The target was a DUF6984 family protein: MSVESPHHDHDGLRRLRSSEIALLKELLSKCSSLHLIDGGLDDILVRDMNDGGMGSILFSGDENRIIGGSIVDADYFDSDGVLVNISVNVDNSGKIYEVDFWKVDFSPLLVYPCPDSIKIHPTPVQCSTISG

The starting minibinder was: QLTEAERLIEEALAAFPSVPSQSIIVAVEKAEERGKLDLLRSYVEDFRKLAPSLSPGEASIEQKRVMREAMAEIQ

The two are predicted to dock like this:
């Protein structure tokens, strides 16, 4: 009876939590691709990823989509002082595929970041050199 | 002239460009402490065989997945 519950941490599609919405708004406010969020964030469905408790989420979308790459990179320090990298990755249609959290010592995330606590890196070099 | 650990760091850095270098250093150091450098090397070598078949986006995801899996076994 008790065995069944631990194996379902990836089962459910869910809406974004308010903390996730707040973080995404901050992450996307610094990039040139704000149009990537059609229809608003409130209706988007996600799944938690099996990433060792780092907090990564997978956005629902076309089954045949191909991940394209990162459009935003950011970092912060978790409450234990360990660096966490955050990437917003998009698919081949320019829609968000995932938000990836990578804690550099492989430990689980302790505190989900407030928008004020993250440092967003400049736009990717490829984007910044297009005007030249 | 490089130690085994130093050589593995160089190999892993080249194979896993989407994994932060700090994480690769942590992984090799923990593997060395636990006597599991050969285990970590086998993950690096297995990924090298897989990598040519992956698109760039798939490769980035798979690099992180493989490193997470390796660390779960080393720790």
């Amino acid at each position: 009876m008790s065995v069944e519950s631990p194996h379902h941490d990836h089962d459910g599609l869910r809406r974004l939590r308010s903390s996730e919405i707040a973080l995404l708004k901050e992450l996307l406010s610094k990039c040139s691709s704000l149009h990537l969020i059609d229809g608003g964030l409130d209706d988007i469905l996600v799944r938690d990823m099996n990433d060792g408790g780092m907090g990564s989420i997978l956005f629902s979308g076309d089954e045949n989509r191909i991940i394209g790459g990162s459009i935003v990179d950011a970092d912060y320090f978790d409450s234990d002082g360990v660096l966490v990298n955050i990437s917003v990755n998009v698919d081949n249609s320019g829609k968000i595929y995932e938000v990836d959290f990578w804690k550099v010592d492989f430990s689980p995330l302790l505190v989900y970041p407030c928008p004020d606590s993250i440092k967003i890196h400049p736009t990717p070099v490829q984007c910044s050199t297009i005007s030249g | 002239q490089l130690t085994e650990a130093e050589r593995l760091i160089e190999e892993a850095l080249a194979a896993f460009p989407s994994v932060p270098s700090q994480s690769i250093i942590v992984a090799v150091e923990k593997a060395e402490e636990r006597g599991k450098l050969d285990l970590l090397r086998s993950y690096v070598e297995d990924f090298r065989k897989l990598a040519p078949s992956l698109s760039p986006g798939e490769a980035s995801i798979e690099q992180k997945r493989v490193m997470r899996e390796a660390m779960a076994e080393i720790q």

All structures and binding outcomes here were computed, and none was measured.

The first trial changed the binder's serine 23, in helix 2, to isoleucine. The serine lay against target Trp102 and Phe106 and hydrogen-bonded to Trp102 and the Val104 backbone. The variant was expected to be a far weaker binder than the starting design, which remained the baseline. No reliable binding pose emerged, probably because isoleucine added bulk and could form neither hydrogen bond.

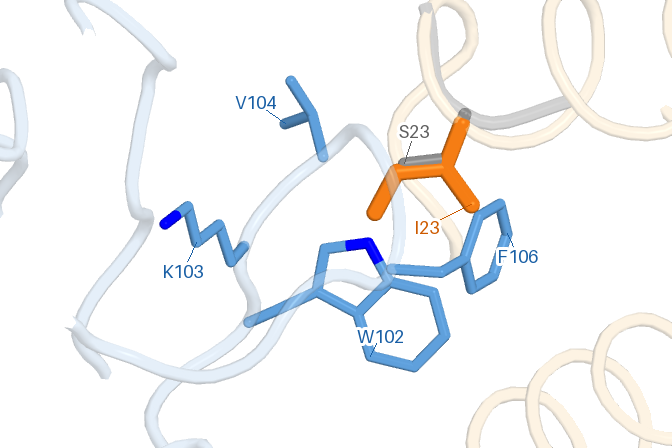
Serine 23 (gray) to isoleucine (orange), overlaid on the earlier pose, with target Trp102, Val104 and Phe106 in blue. Each close-up shows one of several predicted models, with close polar atoms joined by dashes; the text goes by what most predictions agree on, which may be fewer bonds.

The second trial combined valine 26 to leucine in helix 2 with arginine 68 to leucine in helix 4. Val26 touched target Asp105 and Phe106, while Arg68 touched Asp51 and Trp102, formed a salt bridge with Asp100 and hydrogen-bonded to the Phe101 backbone. Expected to be a stronger binder, this design became the baseline. Both leucines kept the packing partners, although the arginine's polar bonds disappeared. Better hydrophobic fit may have outweighed that loss, but neither edit could be credited alone.

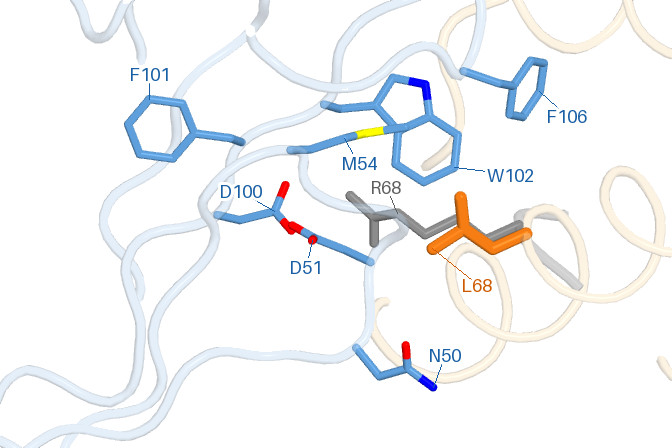
Arginine 68 to leucine, with target Asp51, Asp100, Phe101 and Trp102.

Next came glutamine 22 to valine and leucine 68 to glutamine. Gln22, in helix 2, rested on target Val104, and Leu68 on Asp51 and Trp102. A much weaker binder was expected, so the baseline stood. The variant could not be placed with confidence. A polar amide may have suited Trp102 less well than leucine, though the valine could also have been responsible.

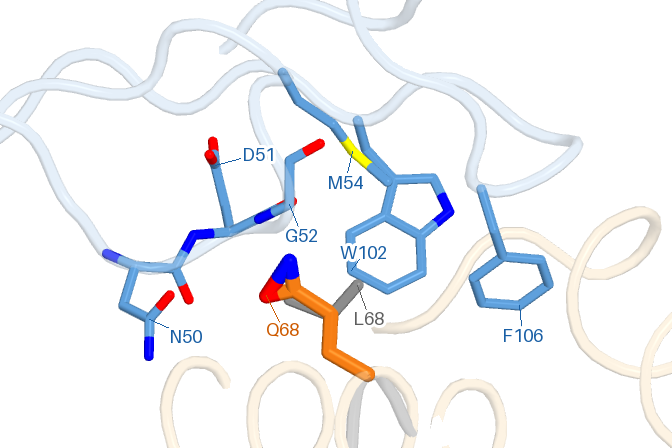
Leucine 68 to glutamine, overlaid on the earlier pose beside target Asp51 and Trp102.

Trial four changed alanine 27 to isoleucine and serine 55 to threonine. Ala27, in helix 2, touched target Phe106, whereas the binder's loop residue Ser55 had no steady partner. The result was expected to be a stronger binder, and both edits were carried forward. Ile27 still met Phe106, and Thr55 grazed target Ile67. The larger side chain at 27 plausibly covered more of the aromatic ring, although its effect was not isolated.

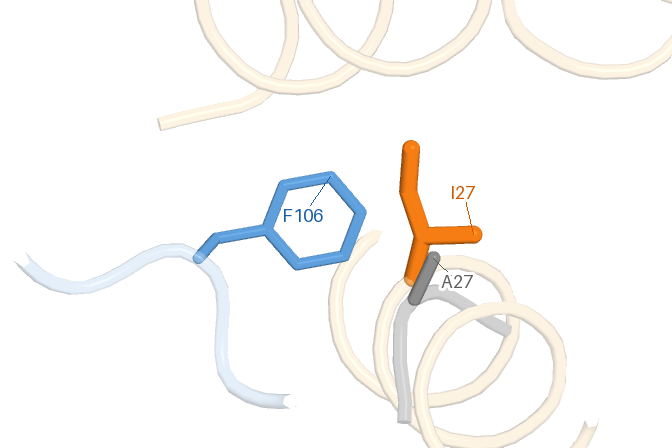
Alanine 27 to isoleucine, with target Phe106.

The fifth trial made two edits in helix 4, lysine 64 to valine and methionine 67 to leucine. Both original residues lay against target Trp102, with Lys64 also forming a salt bridge to Asp100 and Met67 reaching Phe106. This pair was expected to give a far weaker binder and was dropped. There was no dependable pose, perhaps because valine could not pair with Asp100 and both branched replacements had less reach.

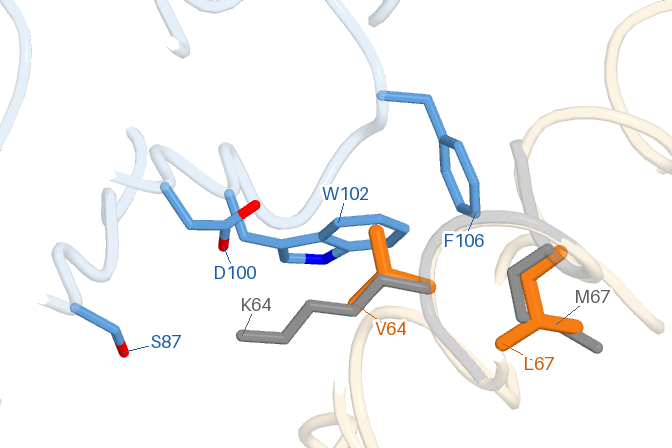
Lysine 64 to valine and methionine 67 to leucine, overlaid on the earlier pose with target Asp100, Trp102 and Phe106.

Trial six changed only lysine 64 to alanine, trimming the side chain that met target Asp100 and Trp102. It too was expected to be a much weaker binder than the baseline. The lack of a convincing pose after this single edit suggested that the lysine's charge, its long aliphatic stem, or both were important.

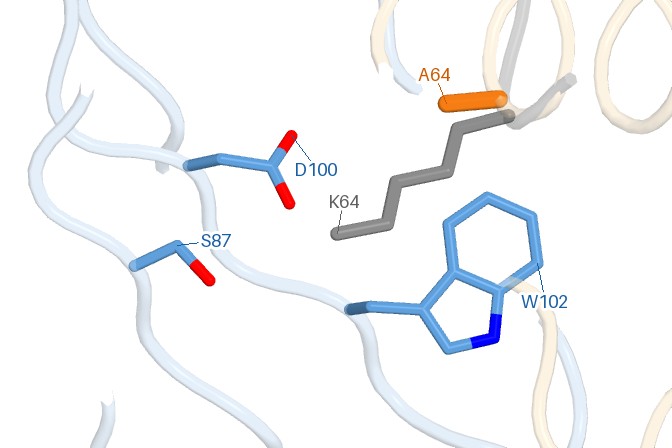
Lysine 64 to alanine, overlaid on the earlier pose near target Asp100 and Trp102.

In trial seven, leucine 26 to tryptophan accompanied isoleucine 61 to leucine. Leu26 touched target Asp105 and Phe106, and Ile61, in helix 4, touched Ile67, Tyr97 and Glu98. The expectation was a far weaker binder, and neither edit was kept. Trp26 retained its partners, but the pose shifted and Leu61 only brushed target Met49. Binder Lys64 gained bonds to target Asp51 and Ser56, while binder Pro20 lost Val104 and Leu68 lost Trp102. Either the bulky indole or the altered branching at 61 may have unseated the binder.

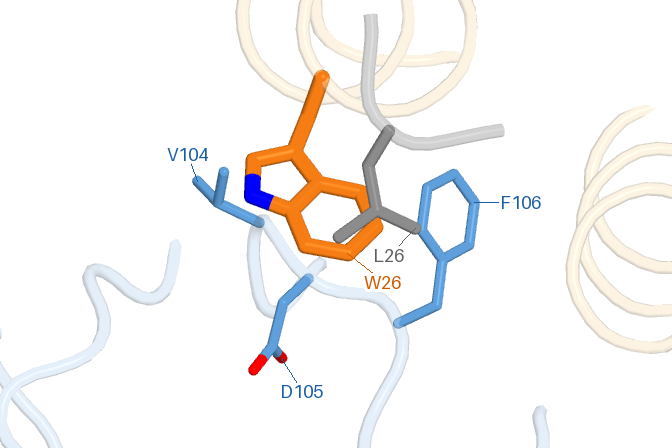
Leucine 26 to tryptophan, with target Val104, Asp105 and Phe106.

The eighth trial changed leucine 26 to tyrosine, beside target Asp105 and Phe106, and leucine 68 to arginine, beside Asp51 and Trp102. The baseline held, as this variant was expected to be a much weaker binder. Both new residues kept those partners, so the contacts did not explain the drop, though Arg68 did not recover its original salt bridge.

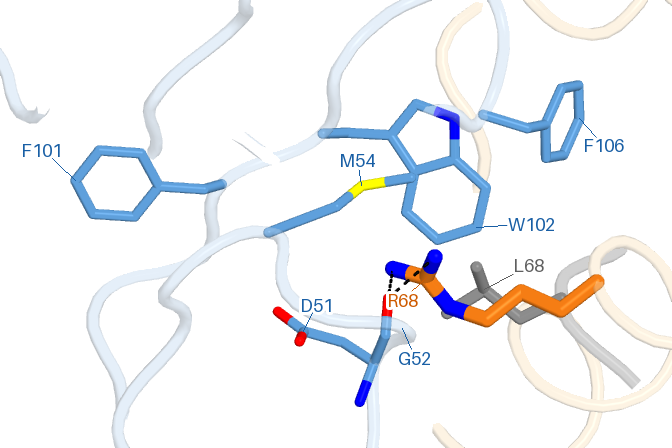
Leucine 68 to arginine, with target Asp51, Phe101 and Trp102.

Trial nine paired lysine 64 to arginine with methionine 67 to serine. The lysine engaged target Asp100 and Trp102, and the methionine Trp102 and Phe106. Expected to be a far weaker binder, the variant was set aside. Arg64 preserved the salt bridge and packing, but Ser67 touched only Trp102, and binder Leu68 now reached Phe106. Losing methionine's hydrophobic bulk was a likely cause, although a cost from arginine could not be excluded.

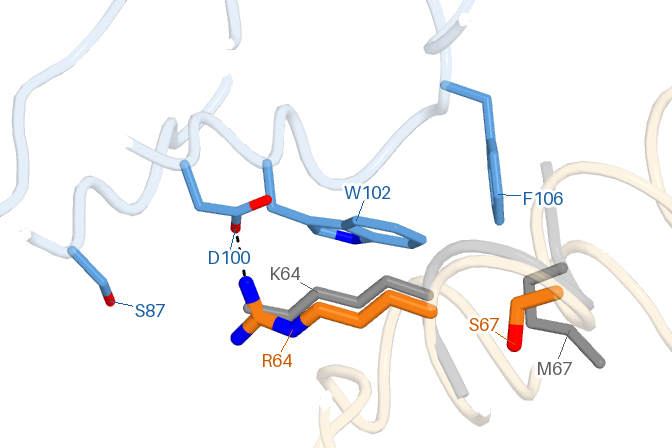
Lysine 64 to arginine and methionine 67 to serine, with target Asp100, Trp102 and Phe106.

The tenth trial introduced proline 20 to leucine and leucine 26 to glycine. Pro20, in a binder loop, sat against target Trp102 and Val104, and Leu26 against Asp105 and Phe106. Together they were expected to make a much weaker binder than the baseline. No trustworthy pose was found. Both edits could have loosened the backbone, and glycine also left no side chain for packing.

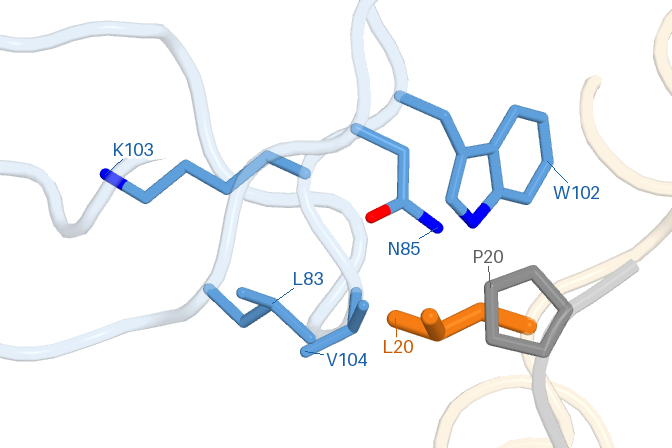
Proline 20 to leucine, overlaid on the earlier pose with target Trp102 and Val104.

Trial eleven changed valine 19 to lysine and leucine 26 to arginine. Val19, in the same loop, contacted target Trp102, while Leu26 contacted Asp105 and Phe106. A far weaker binder was expected, and both edits were discarded. The binder's placement was uncertain, possibly because charged groups were costly to bury against the aromatic rings, even with Asp105 nearby.

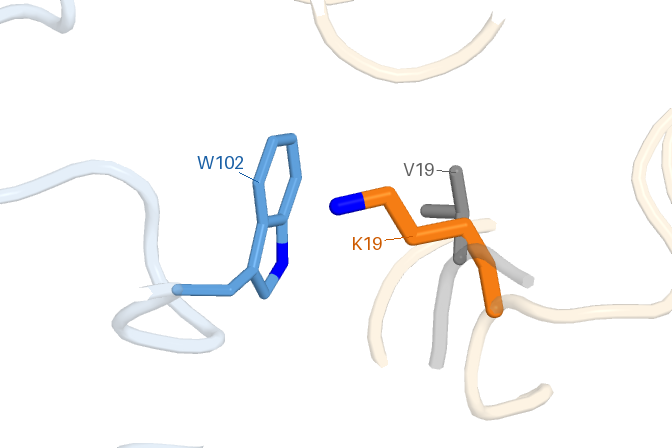
Valine 19 to lysine, overlaid on the earlier pose beside target Trp102.

In trial twelve, threonine 55 to serine came with glutamate 58 to aspartate. Thr55 lightly touched target Ile67, and Glu58, in helix 4, skimmed Ile66 and Ile67. This design was expected to be a much weaker binder and was not retained. It yielded no reliable pose. Such faint contacts did not account for that, though aspartate's lower helix propensity may have contributed.

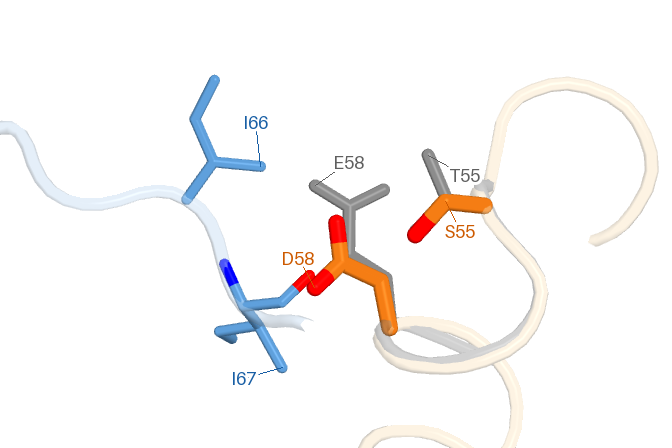
Glutamate 58 to aspartate and threonine 55 to serine, overlaid on the earlier pose with target Ile66 and Ile67.

Trial thirteen changed methionine 67 to phenylalanine and leucine 68 to glutamate. Both old side chains met target Trp102, with Met67 also on Phe106 and Leu68 on Asp51. The variant was expected to be a far weaker binder, leaving the baseline unchanged. It adopted a different pose, with Phe67 on Trp102 and Glu68 on Phe106. Repulsion from target Asp51 and Asp100, or crowding by the rigid ring, may have disfavored the earlier arrangement.

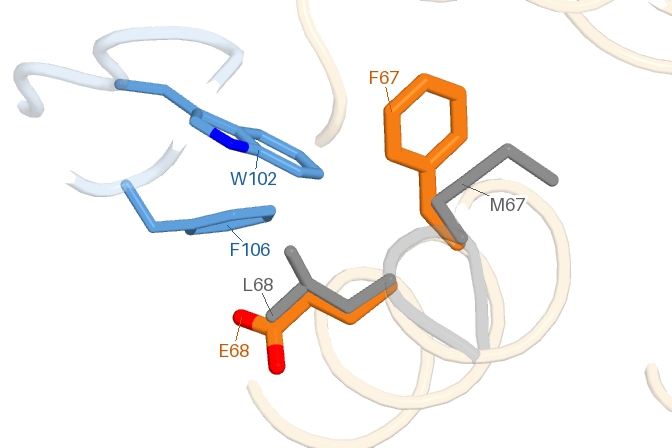
Leucine 68 to glutamate and methionine 67 to phenylalanine, with the old binder overlaid on the new pose near target Trp102 and Phe106.

The fourteenth trial changed glycine 57 to glutamate in helix 4, where the glycine made glancing contact with target Ile67 and Gly68. That edit alone was expected to produce a much weaker binder and was dropped. The complex could not be modelled confidently, perhaps because this close approach left little room for a charged side chain.

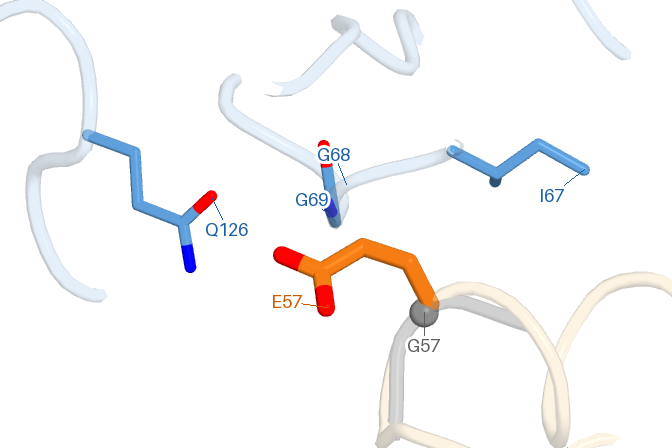
Glycine 57 to glutamate, overlaid on the earlier pose with target Ile67, Gly68 and Gly69.

Trial fifteen combined proline 20 to leucine with methionine 71 to phenylalanine. Pro20 touched target Trp102 and Val104, and Met71, in helix 4, touched Phe106. Relative to the baseline, a far weaker binder was expected. As in the other trial with Leu20, no clear pose emerged, which hinted that the proline mattered, although it was never edited alone.

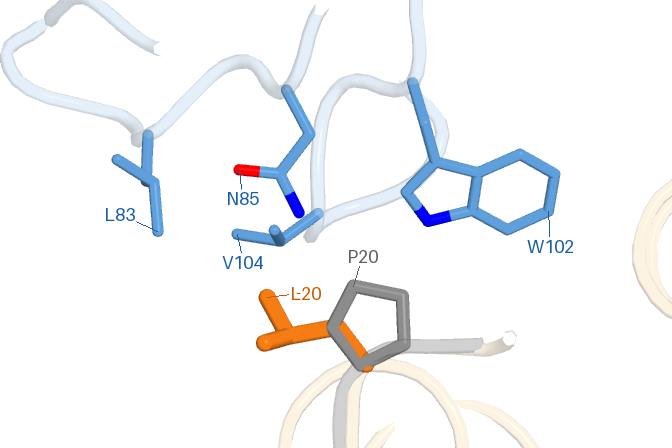
Proline 20 to leucine, overlaid on the earlier pose near target Leu83, Asn85, Trp102 and Val104.

Trial sixteen changed isoleucine 61 to lysine, where the isoleucine lay against target Ile67, Tyr97 and Glu98. This variant was expected to be a stronger binder and became the baseline. Lys61 no longer touched Tyr97, but it stayed against Ile67 and formed a salt bridge with Glu98. Lysine probably suited this mixed surface by offering a hydrocarbon stem to the isoleucine and a charged tip to the acid.

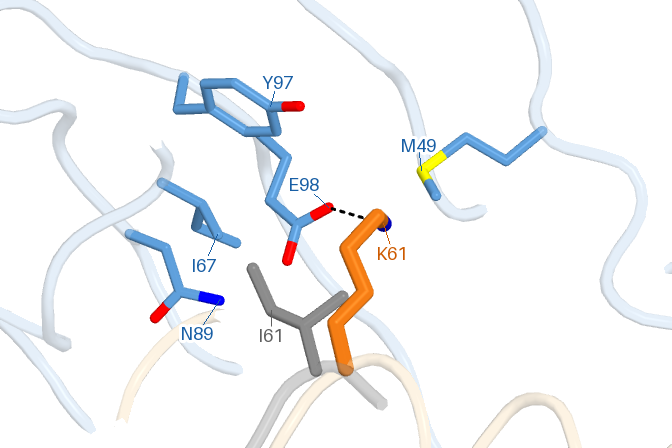
Isoleucine 61 to lysine, with target Ile67, Tyr97 and Glu98.

That design was the best overall and was expected to be a far stronger binder than the start. It carried Leu26, Ile27, Thr55, Lys61 and Leu68, and its interface was confidently predicted.

Its sequence was: QLTEAERLIEEALAAFPSVPSQSIILIVEKAEERGKLDLLRSYVEDFRKLAPSLTPGEASKEQKRVMLEAMAEIQ

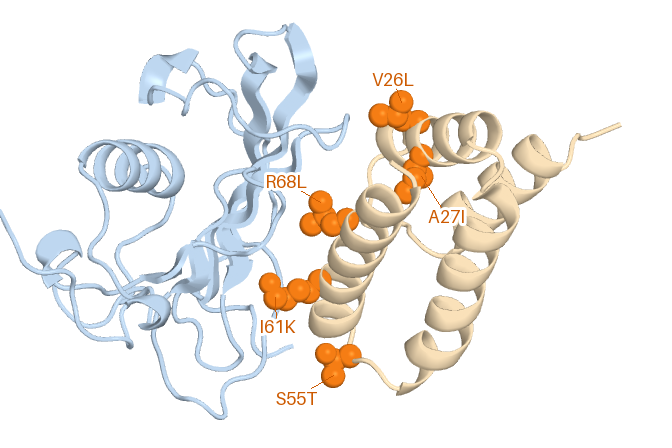
The whole final complex, with the target pale blue, the binder pale orange and side chains that differ from the start as orange spheres.

The predictions favored a binder that surrounded target Trp102 and Phe106 with nonaromatic hydrophobic side chains: Val19, Pro20, Leu26, Ile27, Met67, Leu68 and Met71. Among these they favored a small hydrogen-bonding serine at 23, with Gln22 resting on target Val104. Lysines at binder positions 61 and 64 combined packing with salt bridges to target Glu98 and Asp100, respectively.

The clearest things to avoid, each shown by a single edit, were a bulky hydrophobic residue at 23, truncation of Lys64 and glutamate in place of Gly57. Paired edits argued less directly against aromatic residues, glycine or arginine at 26, polar residues at 67 or 68, and replacing the binder's Val19 or Pro20.